Nanobody variants against a DUF465 domain-containing protein

The target is a DUF465 domain-containing protein from Phyllobacteriaceae, or possibly one domain of it.

Target sequence: MSDQEQAEIRLAVARLKQEHADFDAAINAMIQVGCDQLRIQRMKKKKLIIKDKLQELEDKVIPDIIA

Starting nanobody (VHH), numbered sequentially rather than by an antibody scheme: QVQLVESGGGMVQPGGSLRLSCAASGFTSSFYLDSWVRRAPGKGPEWVSYIIDYNGYTDYADSVKGRFTISRDNAKNTLYLQMNSLKPEDTALYYCARVLLSDYGPNPVIWGQGTQVTVSS

A model of the two together, with the target as the first chain:
Amino acid sequence: MSDQEQAEIRLAVARLKQEHADFDAAINAMIQVGCDQLRIQRMKKKKLIIKDKLQELEDKVIPDIIA
Amino acid sequence: QVQLVESGGGMVQPGGSLRLSCAASGFTSSFYLDSWVRRAPGKGPEWVSYIIDYNGYTDYADSVKGRFTISRDNAKNTLYLQMNSLKPEDTALYYCARVLLSDYGPNPVIWGQGTQVTVSS
Repeated sequence: MSDQEQAEIRLAVARLKQEHADFDAAINAMIQVGCDQLRIQRMKKKKLIIKDKLQELEDKVIPDIIA
Repeated sequence: QVQLVESGGGMVQPGGSLRLSCAASGFTSSFYLDSWVRRAPGKGPEWVSYIIDYNGYTDYADSVKGRFTISRDNAKNTLYLQMNSLKPEDTALYYCARVLLSDYGPNPVIWGQGTQVTVSS
């Protein structure tokens, strides 16, 4: 994997980490204003999708550490 | 000192329209969830709608979907609720709320004082 590809993956990881935190803060805000449970669960699903994508990309940053 | 001030409430006949405003001042943070919450006589608070600052996401309670529209004017730092096809069950004290979205620590909620909407013949 090229140095340019690694740099792009690291930027995508940083972006997804921020997006995950933003969704987490938004979910807490929805709870505080009394948004219904169905809508809260839908946002939690979106946050989980971001977490899964983040894990996939992080595996590409550390390709050789499996013993 | 942060502040939210609602206006635009009043008395209107069923089927009528009102636009509520919520003017925000003193906020230095740039990321918010803004919401309308209402409290009908003898009832607890009922969430009406929210808008998320950074991505523009909106959502509505089922009871108002299709009739109410939430919006923001960022230049005026003002949140709006356009209410159409009003019904007597929409009678309530309407509050705006702003939740500060932060990666660090709790997200405090700032509430306005409320504006009364009365839908009656």

The site on the target is mostly helical. Ala21, Ala25, Ala26 and Ala29 offer a low, nonpolar surface beside acidic Asp22, followed by Met30, Gln32 and Val33. A loop containing Gly34 and Cys35 leads to Arg39 and Met43 on another helix.

All structures and binding outcomes here are computational estimates, and none has been measured. Each step mutates the reference, meaning the best design so far, and is compared with it.

1. Problem: Would Val99 to Thr and Asp103 to Tyr, both in CDR3, likely compromise the binder's hold? Solution: Yes, a weaker hold is predicted. In the reference, Val99 rests against target Ala29, while Asp103 lies near the like charge of target Asp22. The variant cannot be placed reliably, so its contacts offer no explanation. Both mutations are discarded.

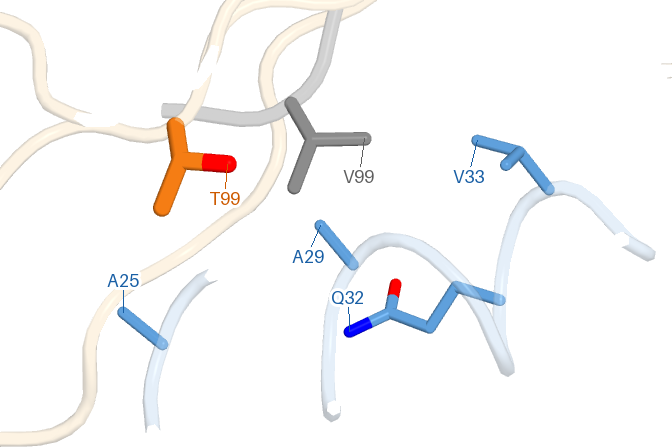
Binder Val99 to Thr, with the old side chain gray, the new one orange, and target Ala25, Ala29, Gln32 and Val33 blue. Only one of the repeated predictions is pictured each time, with dashes for its possible hydrogen bonds; the text goes by what most predictions agree on, which may be fewer bonds.

2. Problem: What is the verdict on Tyr54 to Phe in CDR2 with Asp103 to Tyr in CDR3? Solution: Beneficial, by prediction. Tyr54 touches target Asp22, whereas Phe54 also reaches target Phe23 and Ala26. Tyr103 removes the acid near Asp22 and leans on target Ala21. Better nonpolar packing and relief of repulsion could both contribute. Both mutations enter the reference, and Thr99 becomes the likelier culprit in step 1.

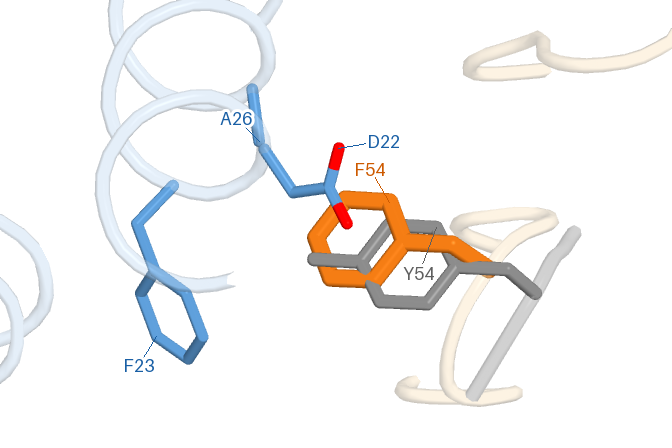
Binder Tyr54 to Phe, with target Asp22, Phe23 and Ala26.

3. Problem: Does Ile52 to Leu in CDR2, with Tyr103 to His in CDR3, help or harm binding? Solution: It is predicted to help. Ile52 only grazes target Ala26 and Met43, while Leu52, branching farther from the backbone, settles against Ala26. His103 keeps tyrosine's contact with target Ala21, and its smaller polar ring may suit the acidic surroundings. Their contributions cannot be separated, and both are carried forward.

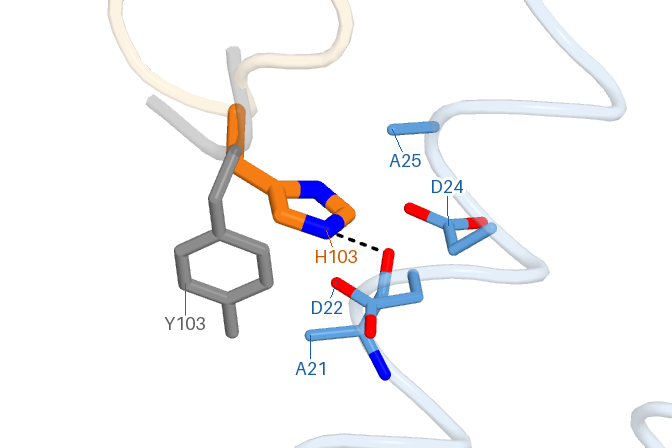
Binder Tyr103 to His, with target Ala21, Asp22, Asp24 and Ala25.

4. Problem: Is Val99 to Met in CDR3 worth making? Solution: Probably not; binding is predicted to fall sharply. Methionine keeps valine's contact with target Ala29 and extends to target Gln32, but the backbone hydrogen bond from binder Asn107 to Gln32 disappears. The longer side chain may crowd the place where CDR3 meets the helix. Val99 stays.

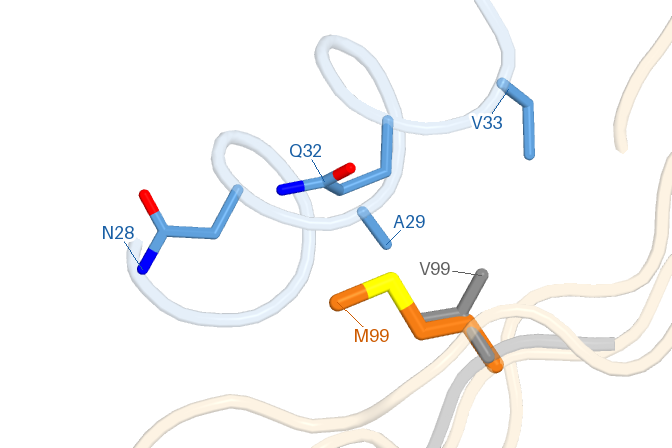
Binder Val99 to Met, with target Asn28, Ala29, Gln32 and Val33.

5. Problem: Is complex formation favored or disfavored by Asp53 to Ser in CDR2? Solution: Favored, according to the model. Neither residue touches the target consistently, so contacts do not explain the gain. Removing a negative charge might ease longer-range repulsion or alter the loop's shape, but that is conjecture. Ser53 joins the reference.

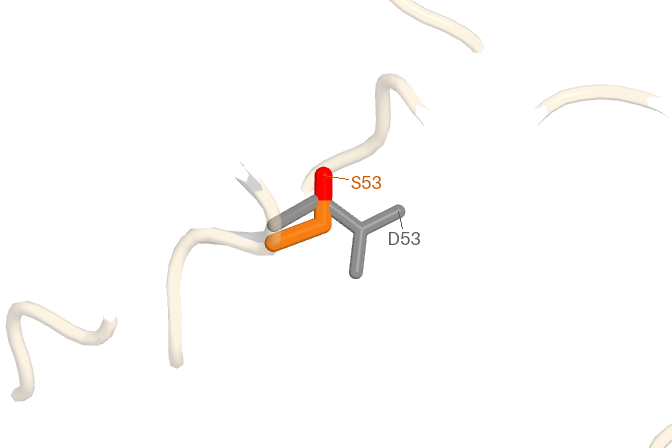
Binder Asp53 to Ser, with no target residue near enough to draw.

6. Problem: Would Tyr57 to Val in CDR2 likely loosen the binder's hold? Solution: Unlikely; the predicted hold stays about the same. Tyr57 lies against target Met43, and the shorter valine finds no lasting partner. That contact therefore seems to contribute little. With nothing gained, the reference keeps Tyr57.

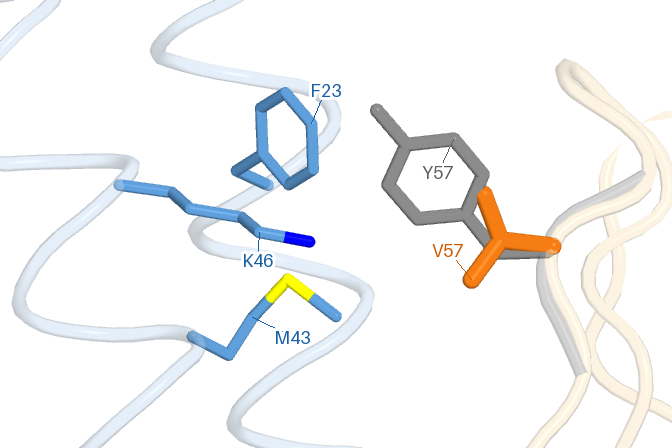
Binder Tyr57 to Val, with target Phe23, Met43 and Lys46.

7. Problem: What is the verdict on Leu33 to Ile in CDR1? Solution: Detrimental, by prediction. Leu33 spans target Ala29, Met30 and Val33, whereas isoleucine meets target Ala26 and Met30. Binder Ser35, Trp47 and Tyr50 lose contact with target Val33, Gly34 and Cys35, respectively, while new contacts form at target Arg39 and Met43. Branching nearer the backbone may shift the binder away from the target's loop. Leu33 is retained.

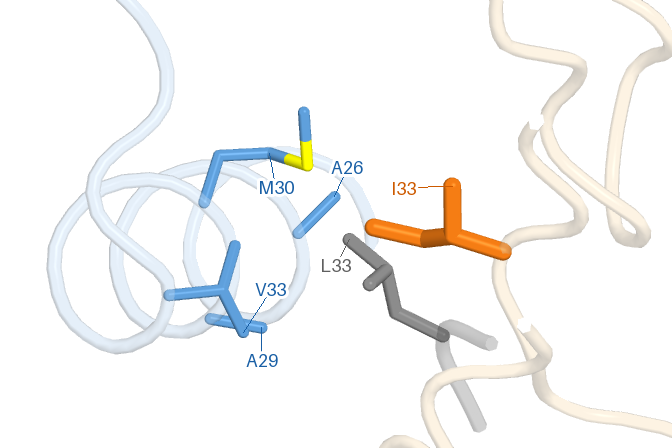
Binder Leu33 to Ile, with target Ala26, Ala29, Met30 and Val33.

8. Problem: Put plainly, does Asp59 to Trp in CDR2 help or harm binding? Solution: It harms predicted binding greatly. Asp59 sits against target Arg39 and forms a salt bridge with it. No dependable arrangement emerges for the variant, but bulky, neutral tryptophan cannot supply that charge pairing, which plausibly accounts for the loss. Asp59 stays.

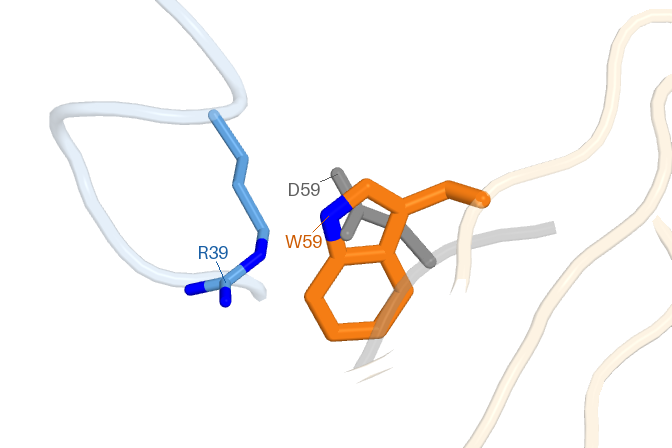
Binder Asp59 to Trp, with target Arg39.

9. Problem: Is Leu33 to Thr in CDR1, with Asp59 to Glu in CDR2, worth trying? Solution: Probably not; a large drop in binding is predicted. Of leucine's target partners, Thr33 keeps only Met30, and binder Ser35 and Trp47 also lose target Val33. Glu59 preserves the salt bridge to target Arg39 and adds one to Arg42, while binder Tyr50 and Leu52 reach target Met43. The lost packing may outweigh these additions, though neither mutation is tested alone. Both are dropped.

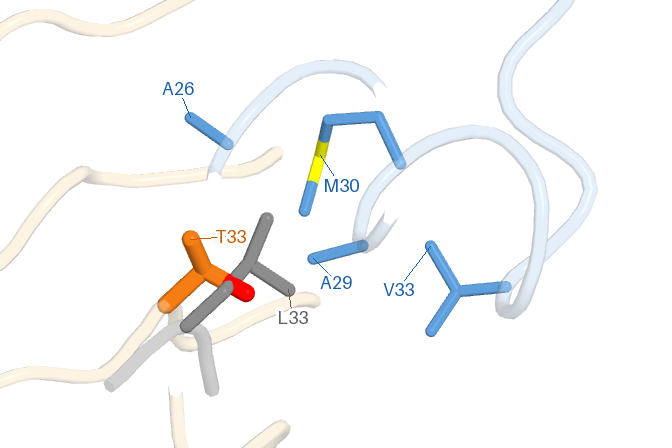
Binder Leu33 to Thr, with target Ala26, Ala29, Met30 and Val33.

10. Problem: Do Leu33 to Val in CDR1 and Ser102 to Tyr in CDR3 favor or disfavor complex formation? Solution: They strongly disfavor it in the model. The new valine touches target Ala26 and Ala29 but gives up target Met30 and Val33. Ser102 brushes target Ala25, while Tyr102 has no consistent partner. Contacts again appear at target Arg42 and Met43, suggesting a shift like that in step 9. Neither mutation is kept.

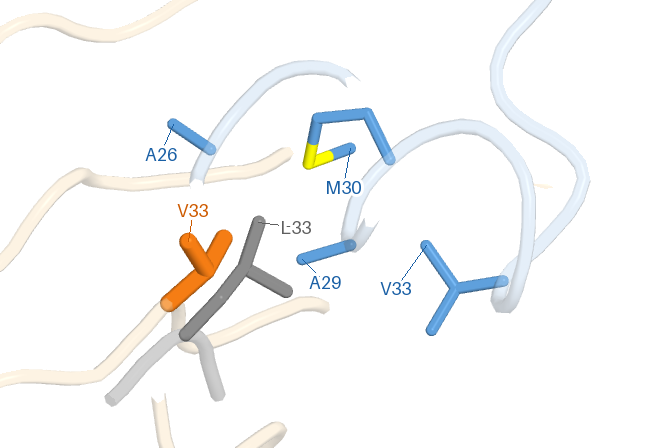
Binder Leu33 to Val, with target Ala26, Ala29, Met30 and Val33.

11. Problem: Would Leu33 to Phe in CDR1, with Asn55 to Val in CDR2, likely compromise the hold? Solution: Yes, it is expected to weaken. Phe33 meets target Ala29, Met30 and Val33 just as leucine does, and binder position 55 skims target Phe23 either way. The contacts leave the loss unexplained, though a rigid ring may fit less comfortably. The reference stands.

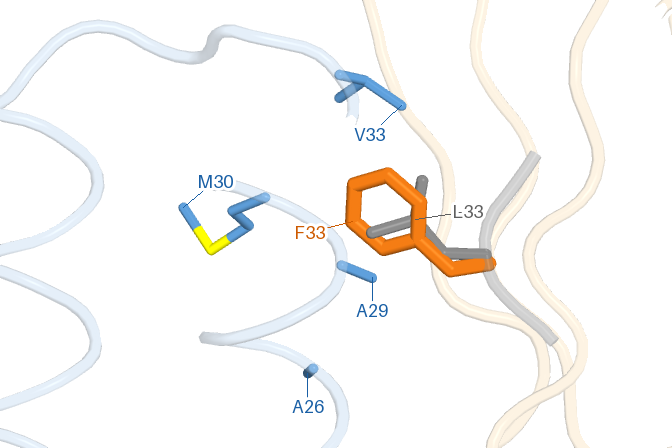
Binder Leu33 to Phe, with target Ala26, Ala29, Met30 and Val33.

12. Problem: What is the verdict on Phe31 to Ile in CDR1 with Asn107 to Phe in CDR3? Solution: Highly detrimental, as computed. Phe31 covers target Asp22 and Ala25, and isoleucine loses both. Phe107 retains the backbone hydrogen bond to target Gln32 and adds packing against Ala25 and Asn28, while binder His103 gains a hydrogen bond to target Gln18. Losing the ring at 31 is a plausible cause, though not an isolated one. Both mutations are rejected.

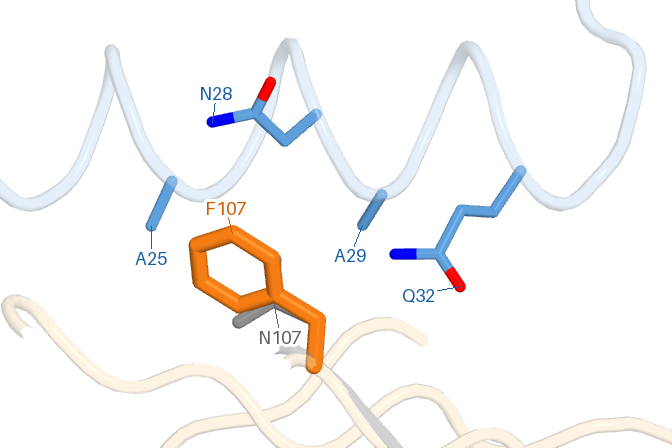
Binder Asn107 to Phe, with target Ala25, Asn28, Ala29 and Gln32.

13. Problem: Does Asn107 to Ser in CDR3 help or harm binding? Solution: Neither, really; predicted binding is about level. Both residues make the backbone hydrogen bond to target Gln32, which presumably does not require asparagine's side chain. The reference keeps Asn107.

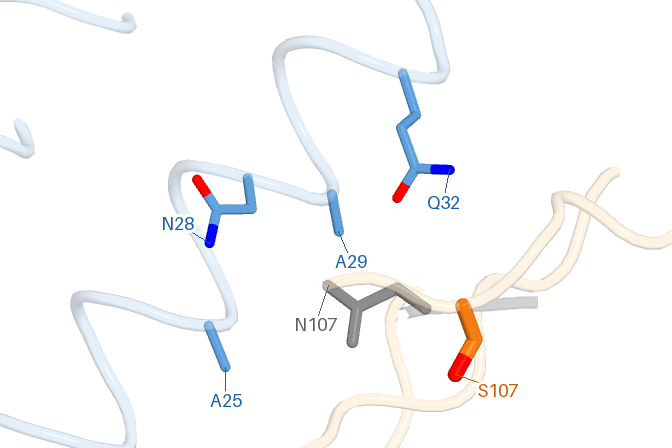
Binder Asn107 to Ser, with target Ala25, Asn28, Ala29 and Gln32.

14. Problem: Are His103 to Thr and Asn107 to Arg, both in CDR3, worthwhile? Solution: Probably not; binding is predicted to decline. In the current reference, His103 contacts target Ala21 and Asp22 and hydrogen-bonds to the latter. Thr103 scarcely reaches Ala21, while Arg107 preserves the backbone bond to target Gln32. This points toward the loss of histidine, although arginine's bulk or charge could also matter. Neither is adopted.

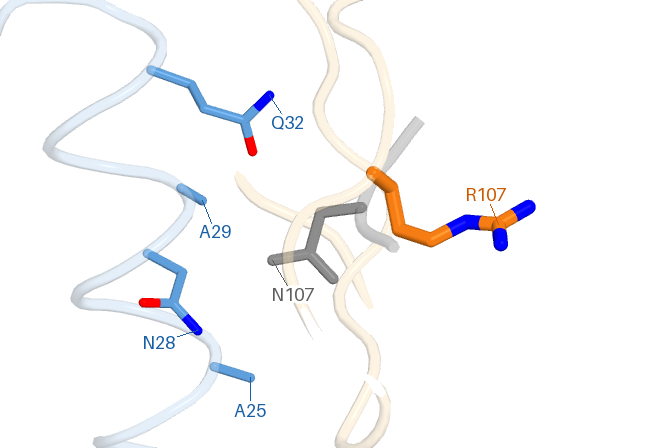
Binder Asn107 to Arg, with target Ala25, Asn28, Ala29 and Gln32.

15. Problem: Is complex formation favored or disfavored by Tyr50 to Met in CDR2 with Val99 to Phe in CDR3? Solution: Disfavored, by prediction. Met50 keeps target Met30 but loses Cys35. Phe99 reaches beyond target Ala29 to Gln32 and Val33, and other CDR3 residues gain contacts at target Ala25 and Ala26. However, binder Leu33 loses target Met30 and Val33, and binder Ser35 also loses Val33, so the ring may displace its neighbors. The reference is unchanged.

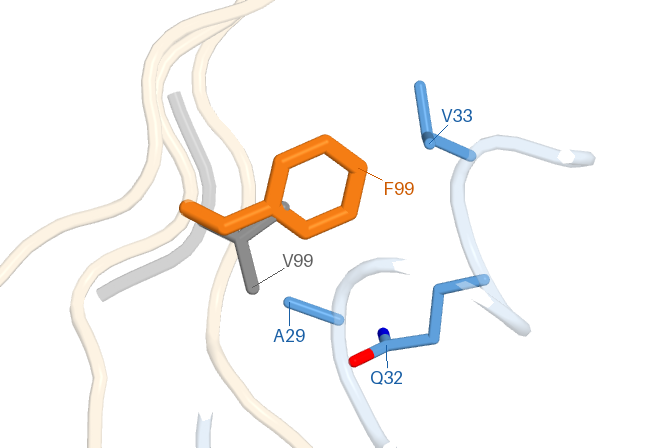
Binder Val99 to Phe, with target Ala29, Gln32 and Val33.

16. Problem: Would Phe31 to His and Ser35 to Phe, both in CDR1, likely weaken the hold? Solution: Yes, and the predicted loss is large. His31 trades packing against target Asp22 and Ala25 for a hydrogen bond to Asp22. Where serine touches only target Val33, Phe35 also covers Ala29 and Met30, apparently pushing binder Leu33 off Met30 and Val33. Binder Tyr50 moves from target Cys35 to Met43, and binder Asp59 gains a salt bridge to target Arg42. Either mutation could be responsible, and both are discarded.

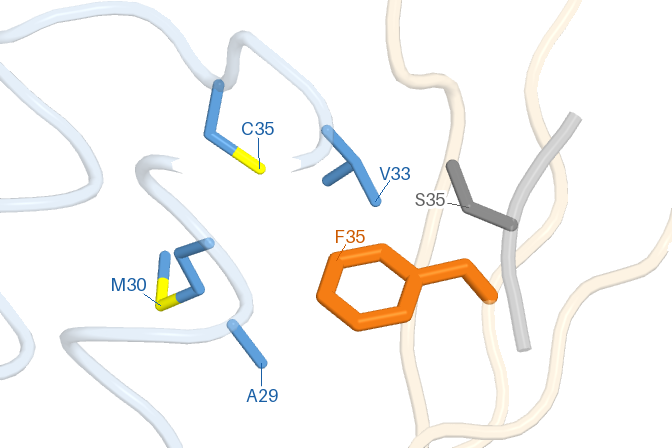
Binder Ser35 to Phe, with target Ala29, Met30, Val33 and Cys35.

17. Problem: What is the verdict on Phe54 to Ile in CDR2? Solution: Detrimental, in the model. In this reference Phe54 lies across target Asp22 and Ala26. Isoleucine keeps only Asp22, and binder Leu33 loses target Met30 and Val33, suggesting that the ring helps seat the wider interface. Phe54 stays.

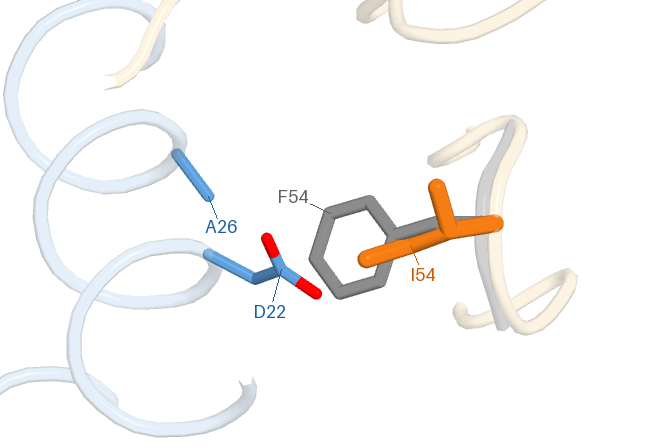
Binder Phe54 to Ile, with target Asp22 and Ala26.

18. Problem: Does Phe54 to Leu in CDR2 help or harm binding? Solution: It harms predicted binding severely. Leucine loses target Ala26 and only brushes Asp22, while binder Leu33 parts from target Met30. Together with step 17, this implies that hydrophobicity alone cannot replace the ring's reach and flat face. The mutation is rejected.

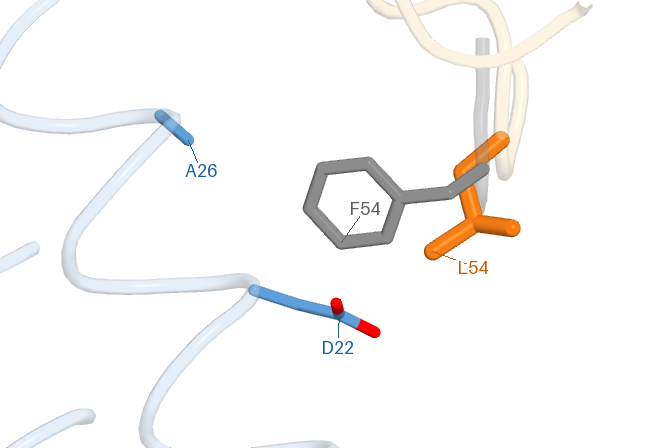
Binder Phe54 to Leu, with target Asp22 and Ala26.

The best design is the reference established in step 5. It carries Ile52 to Leu, Asp53 to Ser, Tyr54 to Phe and Asp103 to His. Its interface is confidently modelled, and its predicted binding is far better than that of the starting design.

Final sequence: QVQLVESGGGMVQPGGSLRLSCAASGFTSSFYLDSWVRRAPGKGPEWVSYILSFNGYTDYADSVKGRFTISRDNAKNTLYLQMNSLKPEDTALYYCARVLLSHYGPNPVIWGQGTQVTVSS

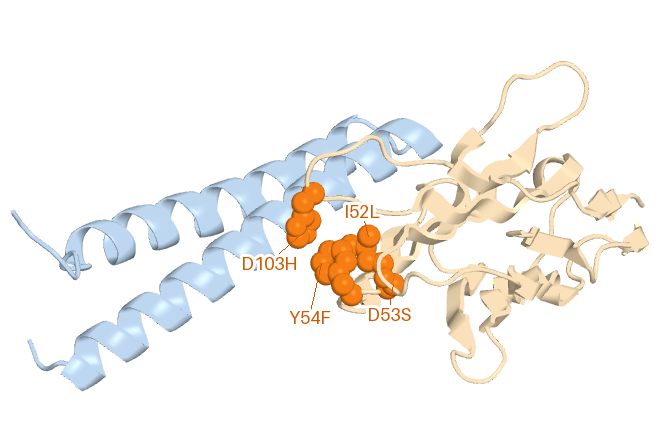
The whole final complex, with the target pale blue, the binder pale orange, and side chains that differ from the start as orange spheres.

The predictions favor closely fitted nonpolar packing around target Ala29, Met30 and Val33. On the binder, that means leucine at 33, a small residue such as serine at 35, and compact valine at 99, with Trp47 and Tyr50 covering the adjoining target loop. Toward target Ala21, Asp22, Ala25 and Ala26, they favor binder Phe54 and, on evidence from paired mutations, Phe31, Leu52 and a hydrogen-bonding His103. Neutral serine is preferred to aspartate at binder position 53.

Target Arg39 appears to want acidic partners, supplied by binder Asp59 and Asp62, while binder positions 57 and 107 tolerate valine and serine, respectively. The predictions argue against bulk at binder positions 35, 59 and 99, beta-branched residues at 33, aliphatic replacements at 54, and an acid facing target Asp22. They also caution against seeking extra contacts at target Arg42 or Met43 at the expense of the central packing.